# Mutating a minibinder against an actinomycete polyketide cyclase family protein

Target sequence: MSLAYVSTIIESDVDTVWSVIGDFHGLPAWVTMVRSNTPENGAGPGAVGSVRNLTLEPGGGTARERLVRYDAPARSYSYDFADEIPFPVSTYRGTIRVLPVTDSNTTFLEWYGEFDCEPAVLETMTATFRAIYSQFIEDLRQHLKGRDLAVPQA

Starting binder sequence: MAEIRYRNRRGEVVTAEVELPPGTRLVDPEDEPLPDAVVMAMMPGGRTFGLLRYVGPDDRPRVAVFFADADASDEEIARFAREAIEVVERRR

The predicted pose of the binder on its target:
């Protein structure tokens, strides 16, 4: 089992950050790589067993990710792939968690993937997952910035 | 114009030309042994992802990714690579 891990500080309070990332089915609202999501087997933001059937850009490829753990009090969830994994890995589980940094009213965010793959691709896949998590985190920052200037979505 | 080298769905290393956004350049292939490869998934339903390592206008290393169907042509892969970098740079 190999690990790709990213952590950072988000300059927003933890409840604001969780209001965005804690909706498992909400990626199209803030992740630029995600063109659309079709929820399957449930559509609630923490519906364990539900699948986010994502259409991705560029390329129009798809990925179906399944929510396997949701812990709202801990502000964390985990997911895997419902069928084919769109990477050269044999297993994958992603986890995101946010914690309050109380003295600054900001958020510690961590995002990591646990996976198995052939040794020949291990370094590449570790770098790939870290890069994807970092890109999503930057999308989150941009979304939170724009949210300060916009009315809430209906 | 820049050149990407990647492994296509048949396992062949191919070269494609990509027009990069202003101020960006790919990581020098001689200095970076990691493939910029598109890897074909060996599983049913076949999907391709691509990873590009490049340097942005601020001279910092960055990564762009894309996802495509297994039947994407080499020409489409080159287009998706350019678009992936454009997505990253549009937000900056």
């Amino acid at each position: 089992m190999s690990l790709a891990y990213v952590s950072t500080i988000i300059e927003s309070d933890v409840d604001t950050v969780w209001s965005v990332i804690g909706d498992f089915h909400g990626l199209p609202a803030w992740v630029t790589m995600v063109r659309s999501n079709t929820p399957e087997n449930g559509a609630g933001p923490g519906a364990v067993g539900s699948v986010r059937n994502l259409t991705l850009e560029p390329g129009g490829g798809t990925a179906r990710e399944r929510l396997v753990r949701y812990d709202a009090p801990a502000r964390s969830y985990s997911y895997d792939f419902a069928d084919e994994i769109p990477f050269p890995v044999s297993t994958y589980r992603g986890t995101i968690r946010v914690l309050p940094v109380t003295d600054s009213n900001t958020t510690f965010l961590e995002w990591y993937g646990e996976f198995d793959c052939e040794p020949a691709v291990l370094e590449t896949m570790t770098a790939t997952f870290r890069a994807i998590y970092s890109q999503f985190i930057e999308d989150l920052r941009q979304h939170l910035k724009g949210r300060d200037l916009a009315v809430p979505q209906a | 114009m820049a050149e990407i080298r990647y492994r296509n769905r048949r396992g062949e290393v191919v070269t494609a030309e990509v027009e990069l956004p202003p101020g960006t350049r790919l990581v020098d292939p001689e200095d970076e042994p990691l493939p910029d490869a598109v890897v074909m998934a060996m599983m049913p339903g076949g999907r391709t992802f691509g990873l590009l390592r490049y340097v942005g206008p601020d001279d910092r290393p960055r990564v762009a990714v894309f996802f495509a169907d297994a039947d994407a042509s080499d020409e489409e892969i080159a287009r998706f690579a350019r678009e992936a970098i454009e997505v990253v740079e549009r937000r900056r």

The target was an Actinomycetes protein of the polyketide cyclase / dehydrase and lipid transport family. Its site comprised a glycine-rich edge from Leu56 to Ala63, loops bearing Thr32, Met33 and Glu84 to Pro88, and a helix bearing Met125, Thr128 and Ile132. The 92-residue binder faced it mainly with two strands and a helix.

All structures and binding outcomes here were computed, with none measured experimentally. Each design mutated the parent sequence, the best binder so far; residues belong to the binder unless assigned to the target.

## Design 1: R53V and R91H

Arg53 grazed target Ala127, while Arg91 hydrogen-bonded to target Thr32 and formed a salt bridge with target Asp139. With these mutations, predicted binding weakened. No reliable pose emerged, but histidine may have been too short to reach Arg91's partners.

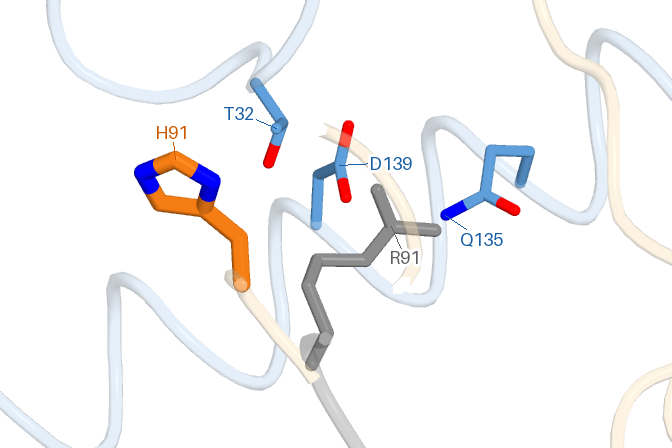
R91H, with the old side chain gray, the new one orange, and target Thr32, Gln135 and Asp139 blue. Only one of the repeated predictions is pictured each time, with dashes for its possible hydrogen bonds; some don't hold up in repeat predictions, and the text doesn't count them.

## Design 2: M43Y and V65Y

Met43 brushed target Ile85 and Val89, and Val65 rested against target Met33 and Ile132. The variant was predicted to bind more loosely than its parent. Its placement was uncertain; either tyrosine could have crowded the interface.

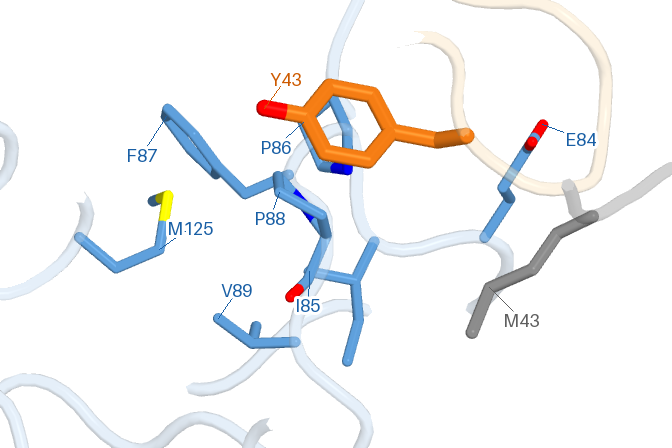
M43Y overlaid on the parent's pose, near target Glu84 to Val89 and Met125.

## Design 3: A68H and E83V

Ala68 lightly touched target Gly59 and Gly61, and Glu83 lay against target Pro58. Modelling indicated impaired binding. Without a dependable pose, crowding of the target's glycines by histidine remained a conjecture.

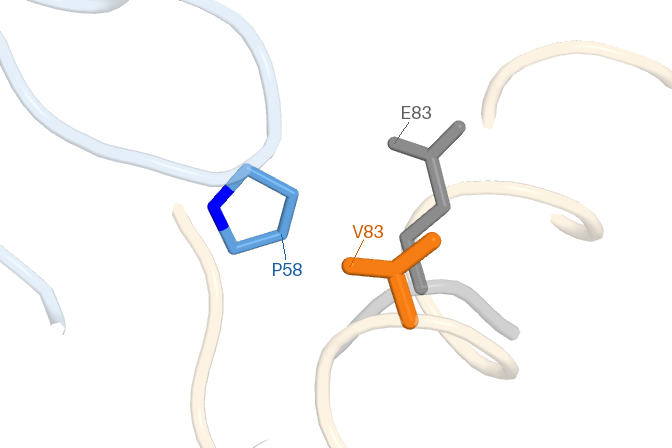
E83V beside target Pro58.

## Design 4: F49L and A68F

Phe49 nestled among target Phe87, Pro88, Met125 and Thr128, while Ala68 skirted the target's glycines. With this pair, computed binding declined. The geometry was unresolved, but leucine plausibly filled the largely hydrophobic patch less fully than a ring.

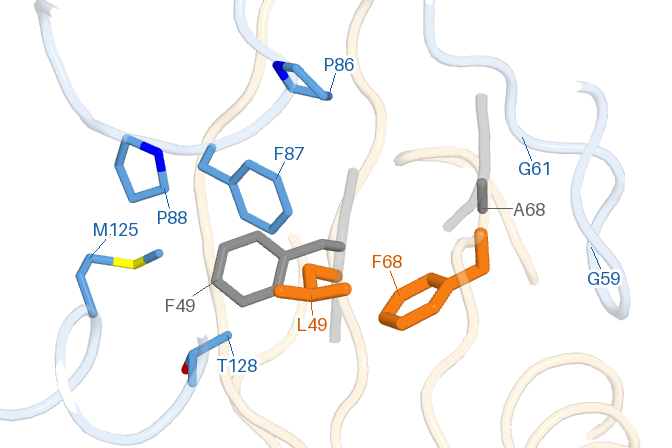
F49L and A68F with target Gly59, Gly61, Phe87, Pro88, Met125 and Thr128.

## Design 5: M43A and L51V

Met43 had only glancing contact with target Ile85 and Val89, and Leu51 leaned on target Thr128. The prediction was for a tighter binder, and both mutations entered the parent sequence.

Ala43 now met target Pro86 and Val51 kept target Thr128, although Phe67 lost target Met33. Smaller side chains may have let the sheet sit closer, but neither mutation was tested alone.

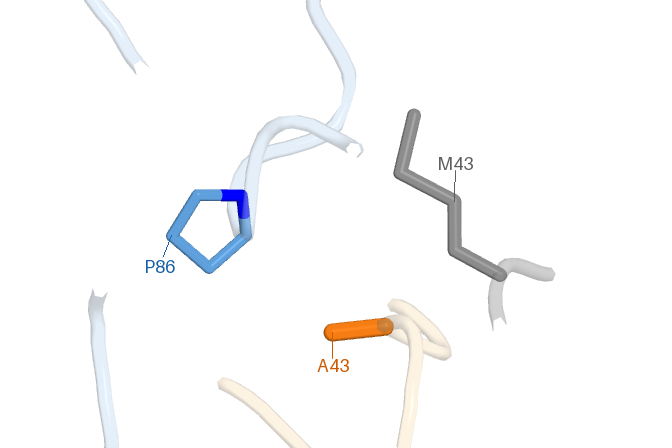
M43A beside target Pro86, with the old binder overlaid on the new pose.

## Design 6: R53Y and F66L

Arg53 scarcely reached target Ala127, whereas Phe66 pressed against target Pro58. Modelled binding was greatly impaired, and no trustworthy pose was found. Aromatic rings stack well on proline, so losing Phe66 was a plausible cause.

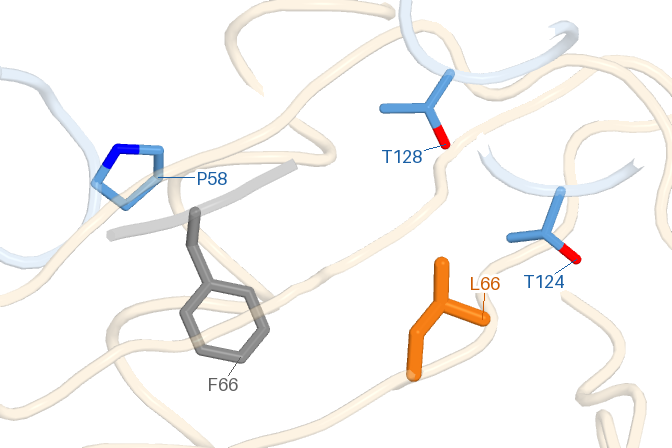
F66L overlaid on the parent's pose, with target Pro58, Thr124 and Thr128.

## Design 7: A43I and F67T

Ala43 contacted target Pro86. Phe67 lay against target Leu56, Gly61 and Phe87, its backbone hydrogen-bonding to that of target Pro58, Gly60 and Gly61. With both replaced, predicted binding weakened. The new contacts were uncertain; threonine could still offer backbone bonds, but probably could not replace the ring's packing.

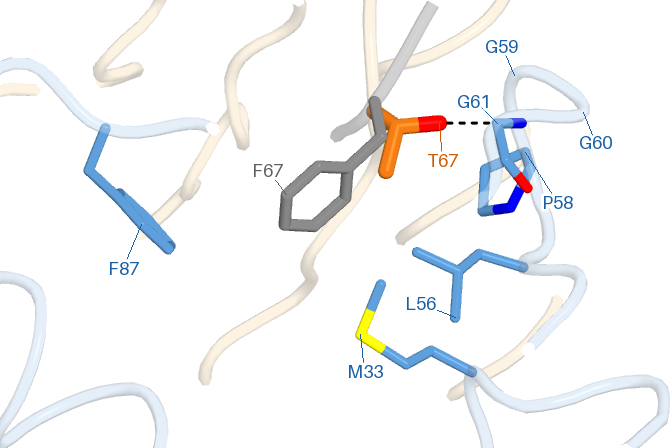
F67T among target Met33, Leu56, Pro58 to Gly61 and Phe87.

## Design 8: F49T and A84R

Phe49 occupied the patch around target Phe87 and Met125, and Ala84 adjoined target Pro58. A looser binder was predicted, with no settled pose. Threonine may have left a cavity, or arginine may have crowded the proline.

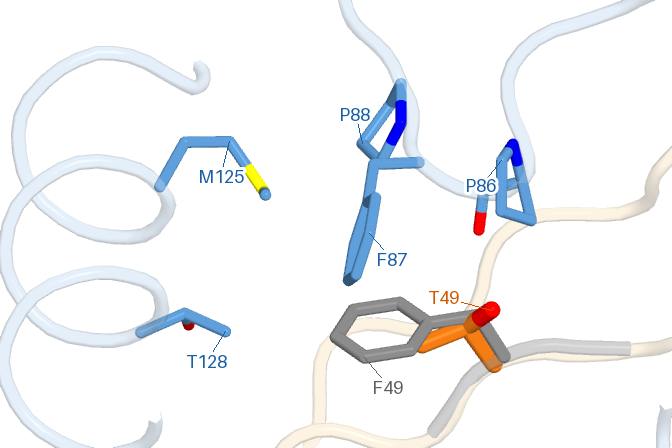
F49T overlaid on the parent's pose, near target Pro86 to Pro88, Met125 and Thr128.

## Design 9: V65Q and V87F

Val65 contacted target Met33 and Ile132, while Val87, on the helix, just reached target Thr32 and Pro58. Modelling indicated improved binding, and this design became the parent sequence.

Gln65 retained target Ile132 and hydrogen-bonded to target Gln135. The binder's new Phe87 covered target Thr32, Met33 and Pro58. Elsewhere, Arg53 gained a salt bridge with target Glu123, and Ala84 lost target Pro58. The polar bonds, the broader packing or both could explain the gain.

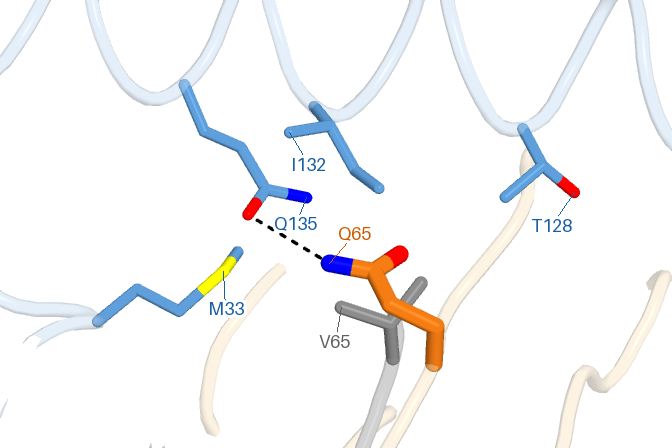
V65Q with target Met33, Thr128, Ile132 and Gln135.

## Design 10: R53F and Q65T

Arg53 now paired with target Glu123 and hydrogen-bonded to target Thr124, while Gln65 bonded to target Gln135. With these mutations, predicted binding weakened sharply. Phe53 settled against target Ala127 and Ala131, and Thr65 against target Met33. This packing apparently could not repay the lost polar bonds.

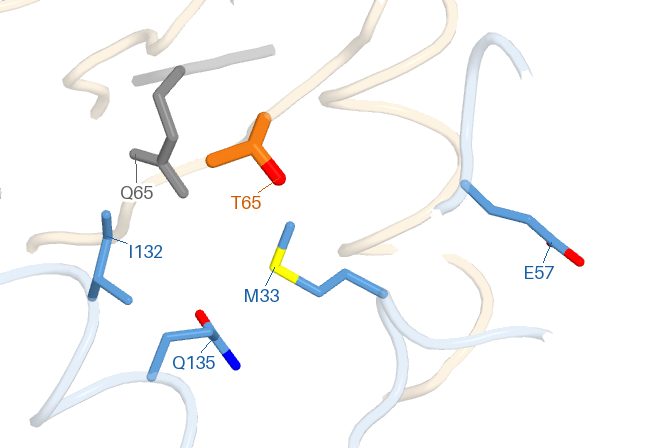
Q65T with target Met33, Glu57, Ile132 and Gln135.

## Design 11: D69E and E83L

Asp69 grazed target Gly61, and Glu83 brushed target Pro58. The variant was computed to bind far more loosely than its parent. It could not be placed reliably, and such faint original contacts did not explain the loss.

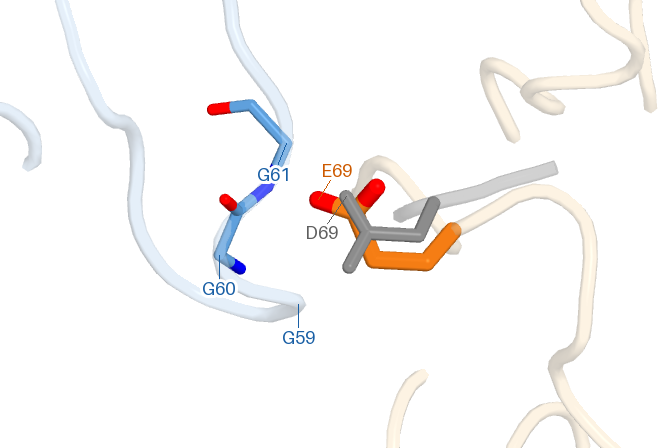
D69E overlaid on the parent's pose, beside target Gly59, Gly60 and Gly61.

## Design 12: M40L and G45D

Met40 lightly touched target Pro88, and Gly45, in a loop, had no consistent partner. Modelled binding improved greatly, and both mutations were carried forward.

Leu40 only grazed target Thr124, and Asp45 target Glu84, but the binder shifted. Ala41 gained target Met125 and Ala43 traded target Glu84 for target Pro86 and Phe87, while Phe49 left target Pro88. The benefit was probably indirect, arising from a better-seated sheet, and could not be assigned to either mutation.

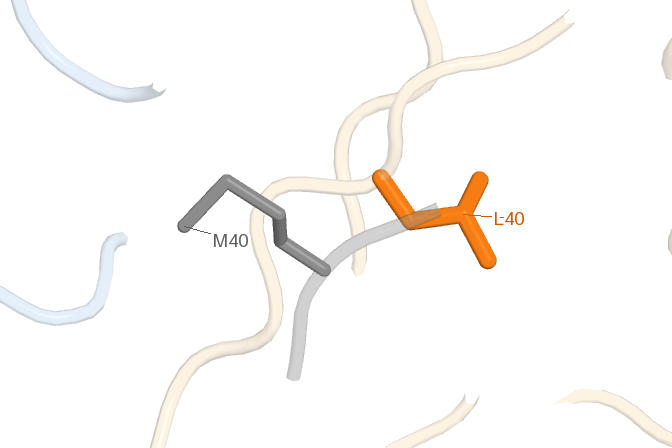
M40L with the old binder overlaid on the new pose and no target residue near enough to draw.

## Design 13: D45R and R47G

Asp45 skimmed target Glu84. Arg47 hydrogen-bonded to the backbone of target Thr62 and Glu84 and lay along target Pro86. With this pair, predicted binding fell steeply.

Arg45 packed against target Glu84, but Gly47 hardly reached target Pro86, and Asp69 lost a hydrogen bond to target Thr62. An arginine at 45 seemingly could not replace one bridging two target segments from 47.

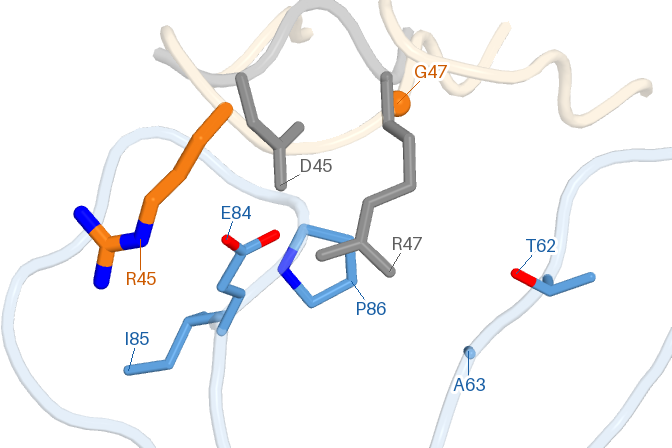
R47G and D45R with target Thr62, Ala63 and Glu84 to Pro86.

## Design 14: M42V and A68Y

Met42 brushed target Pro88, and Ala68 bordered target Gly59 and Gly61. A much looser binder was predicted, without a credible pose. Tyrosine may have lacked room beside the target backbone, as histidine and phenylalanine may have earlier.

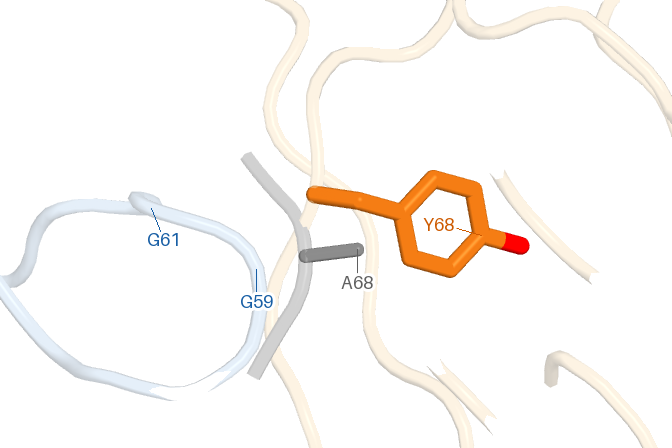
A68Y beside target Gly59 and Gly61.

## Design 15: D45I and F67L

Asp45 just reached target Glu84, while Phe67 sat among target Leu56, Gly61, Thr62 and Pro86. Modelling indicated severely impaired binding. The arrangement was uncertain; leucine may have underfilled the ring's niche, or isoleucine may have strained the binder's loop.

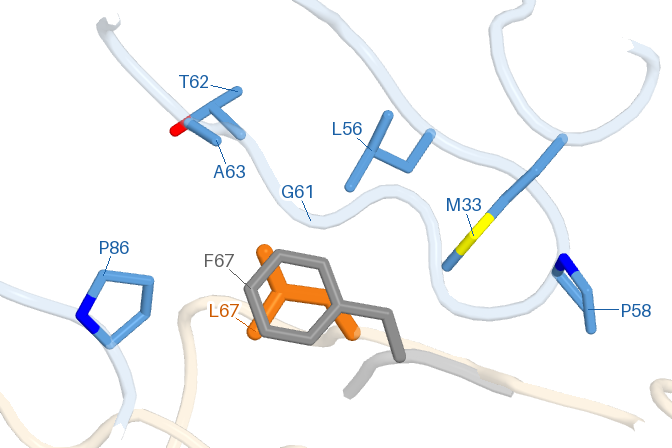
F67L among target Met33, Leu56, Pro58, Gly61 to Ala63 and Pro86.

## Design 16: F80N and E83D

Phe80 covered target Gly59, and Glu83 grazed target Pro58. With both shortened, computed binding weakened greatly. Neither new residue held a contact, and the binder shifted, costing Arg47 its bond to the backbone of target Thr62. The ring on the glycine had perhaps braced the whole pose.

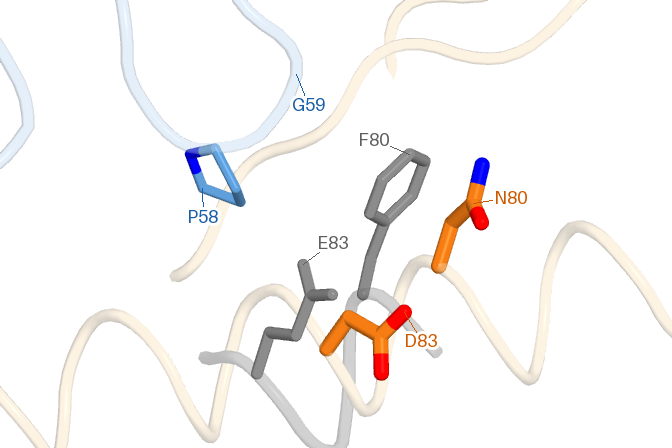
F80N and E83D with target Pro58 and Gly59.

## Design 17: F49M and A68G

Phe49 now contacted target Met33, Phe87 and Ile132, and Ala68 still skirted the target's glycines. The variant was predicted to bind far more loosely than its parent.

In a shifted pose, Met49 kept only target Phe87, Gly68 had no steady partner, and Ala41 and Ala43 lost their packing. Flexible methionine probably anchored less well than the ring, and glycine may have loosened its strand.

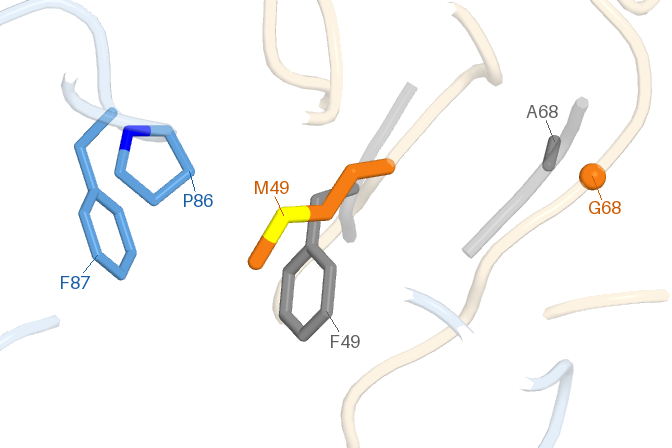
F49M and A68G with target Pro86 and Phe87, the old binder overlaid on the new pose.

## Design 18: V39L and Q65I

Val39 brushed target Thr124. Gln65 lay against target Met33 and Gln135 and hydrogen-bonded to the backbone of target Ala131. Modelled binding was strongly impaired.

The pose moved, leaving Leu39 without a lasting contact and Ile65 with only target Met33. Like threonine, isoleucine lacked glutamine's long reach and amide tip, which probably mattered.

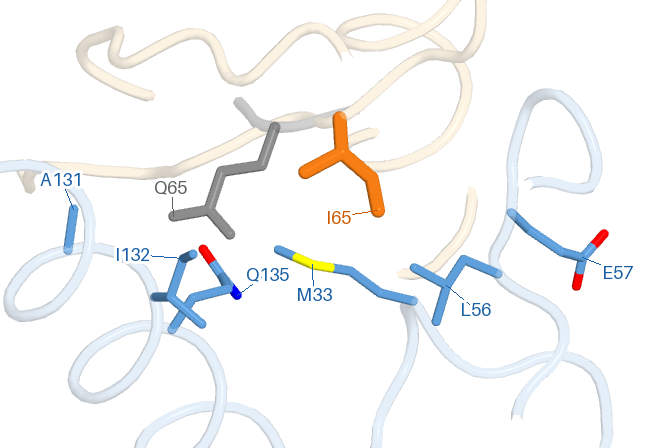
Q65I with target Met33, Leu56, Glu57, Ala131, Ile132 and Gln135.

## The combined mutations: M40L, M43A, G45D, L51V, V65Q and V87F

Design 12 was the best overall, with a confidently modelled interface and far better predicted binding than the start.

Final sequence: MAEIRYRNRRGEVVTAEVELPPGTRLVDPEDEPLPDAVVLAMAPDGRTFGVLRYVGPDDRPRVAQFFADADASDEEIARFAREAIEFVERRR

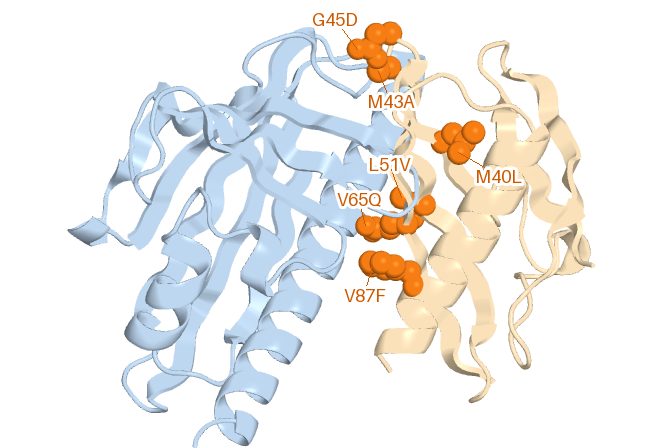
The final complex, with the target pale blue, the binder pale orange and the mutated side chains as orange spheres.

Because mutations came in pairs, preferences at single positions remained inferences. The predictions favored an aromatic core: Phe49 against target Met33, Phe87 and Ile132, and Phe67 against target Leu56 and Pro86, its backbone paired with the glycine-rich edge. Binder Phe66, Phe80 and Phe87 added rings around target Pro58 and Gly59.

Around that core, they favored polar groups able to reach the target backbone: Arg47 to target Thr62 and Glu84, Gln65 to target Ala131, and Asp69 to target Thr62. Small hydrophobic residues suited 41, 43 and 51, while Leu40 and Asp45 together accompanied better seating.

The predictions disfavored designs that removed interface rings, enlarged position 43, replaced Ala68 or Glu83, or gave up the long polar side chains at 47, 53, 65 and 91.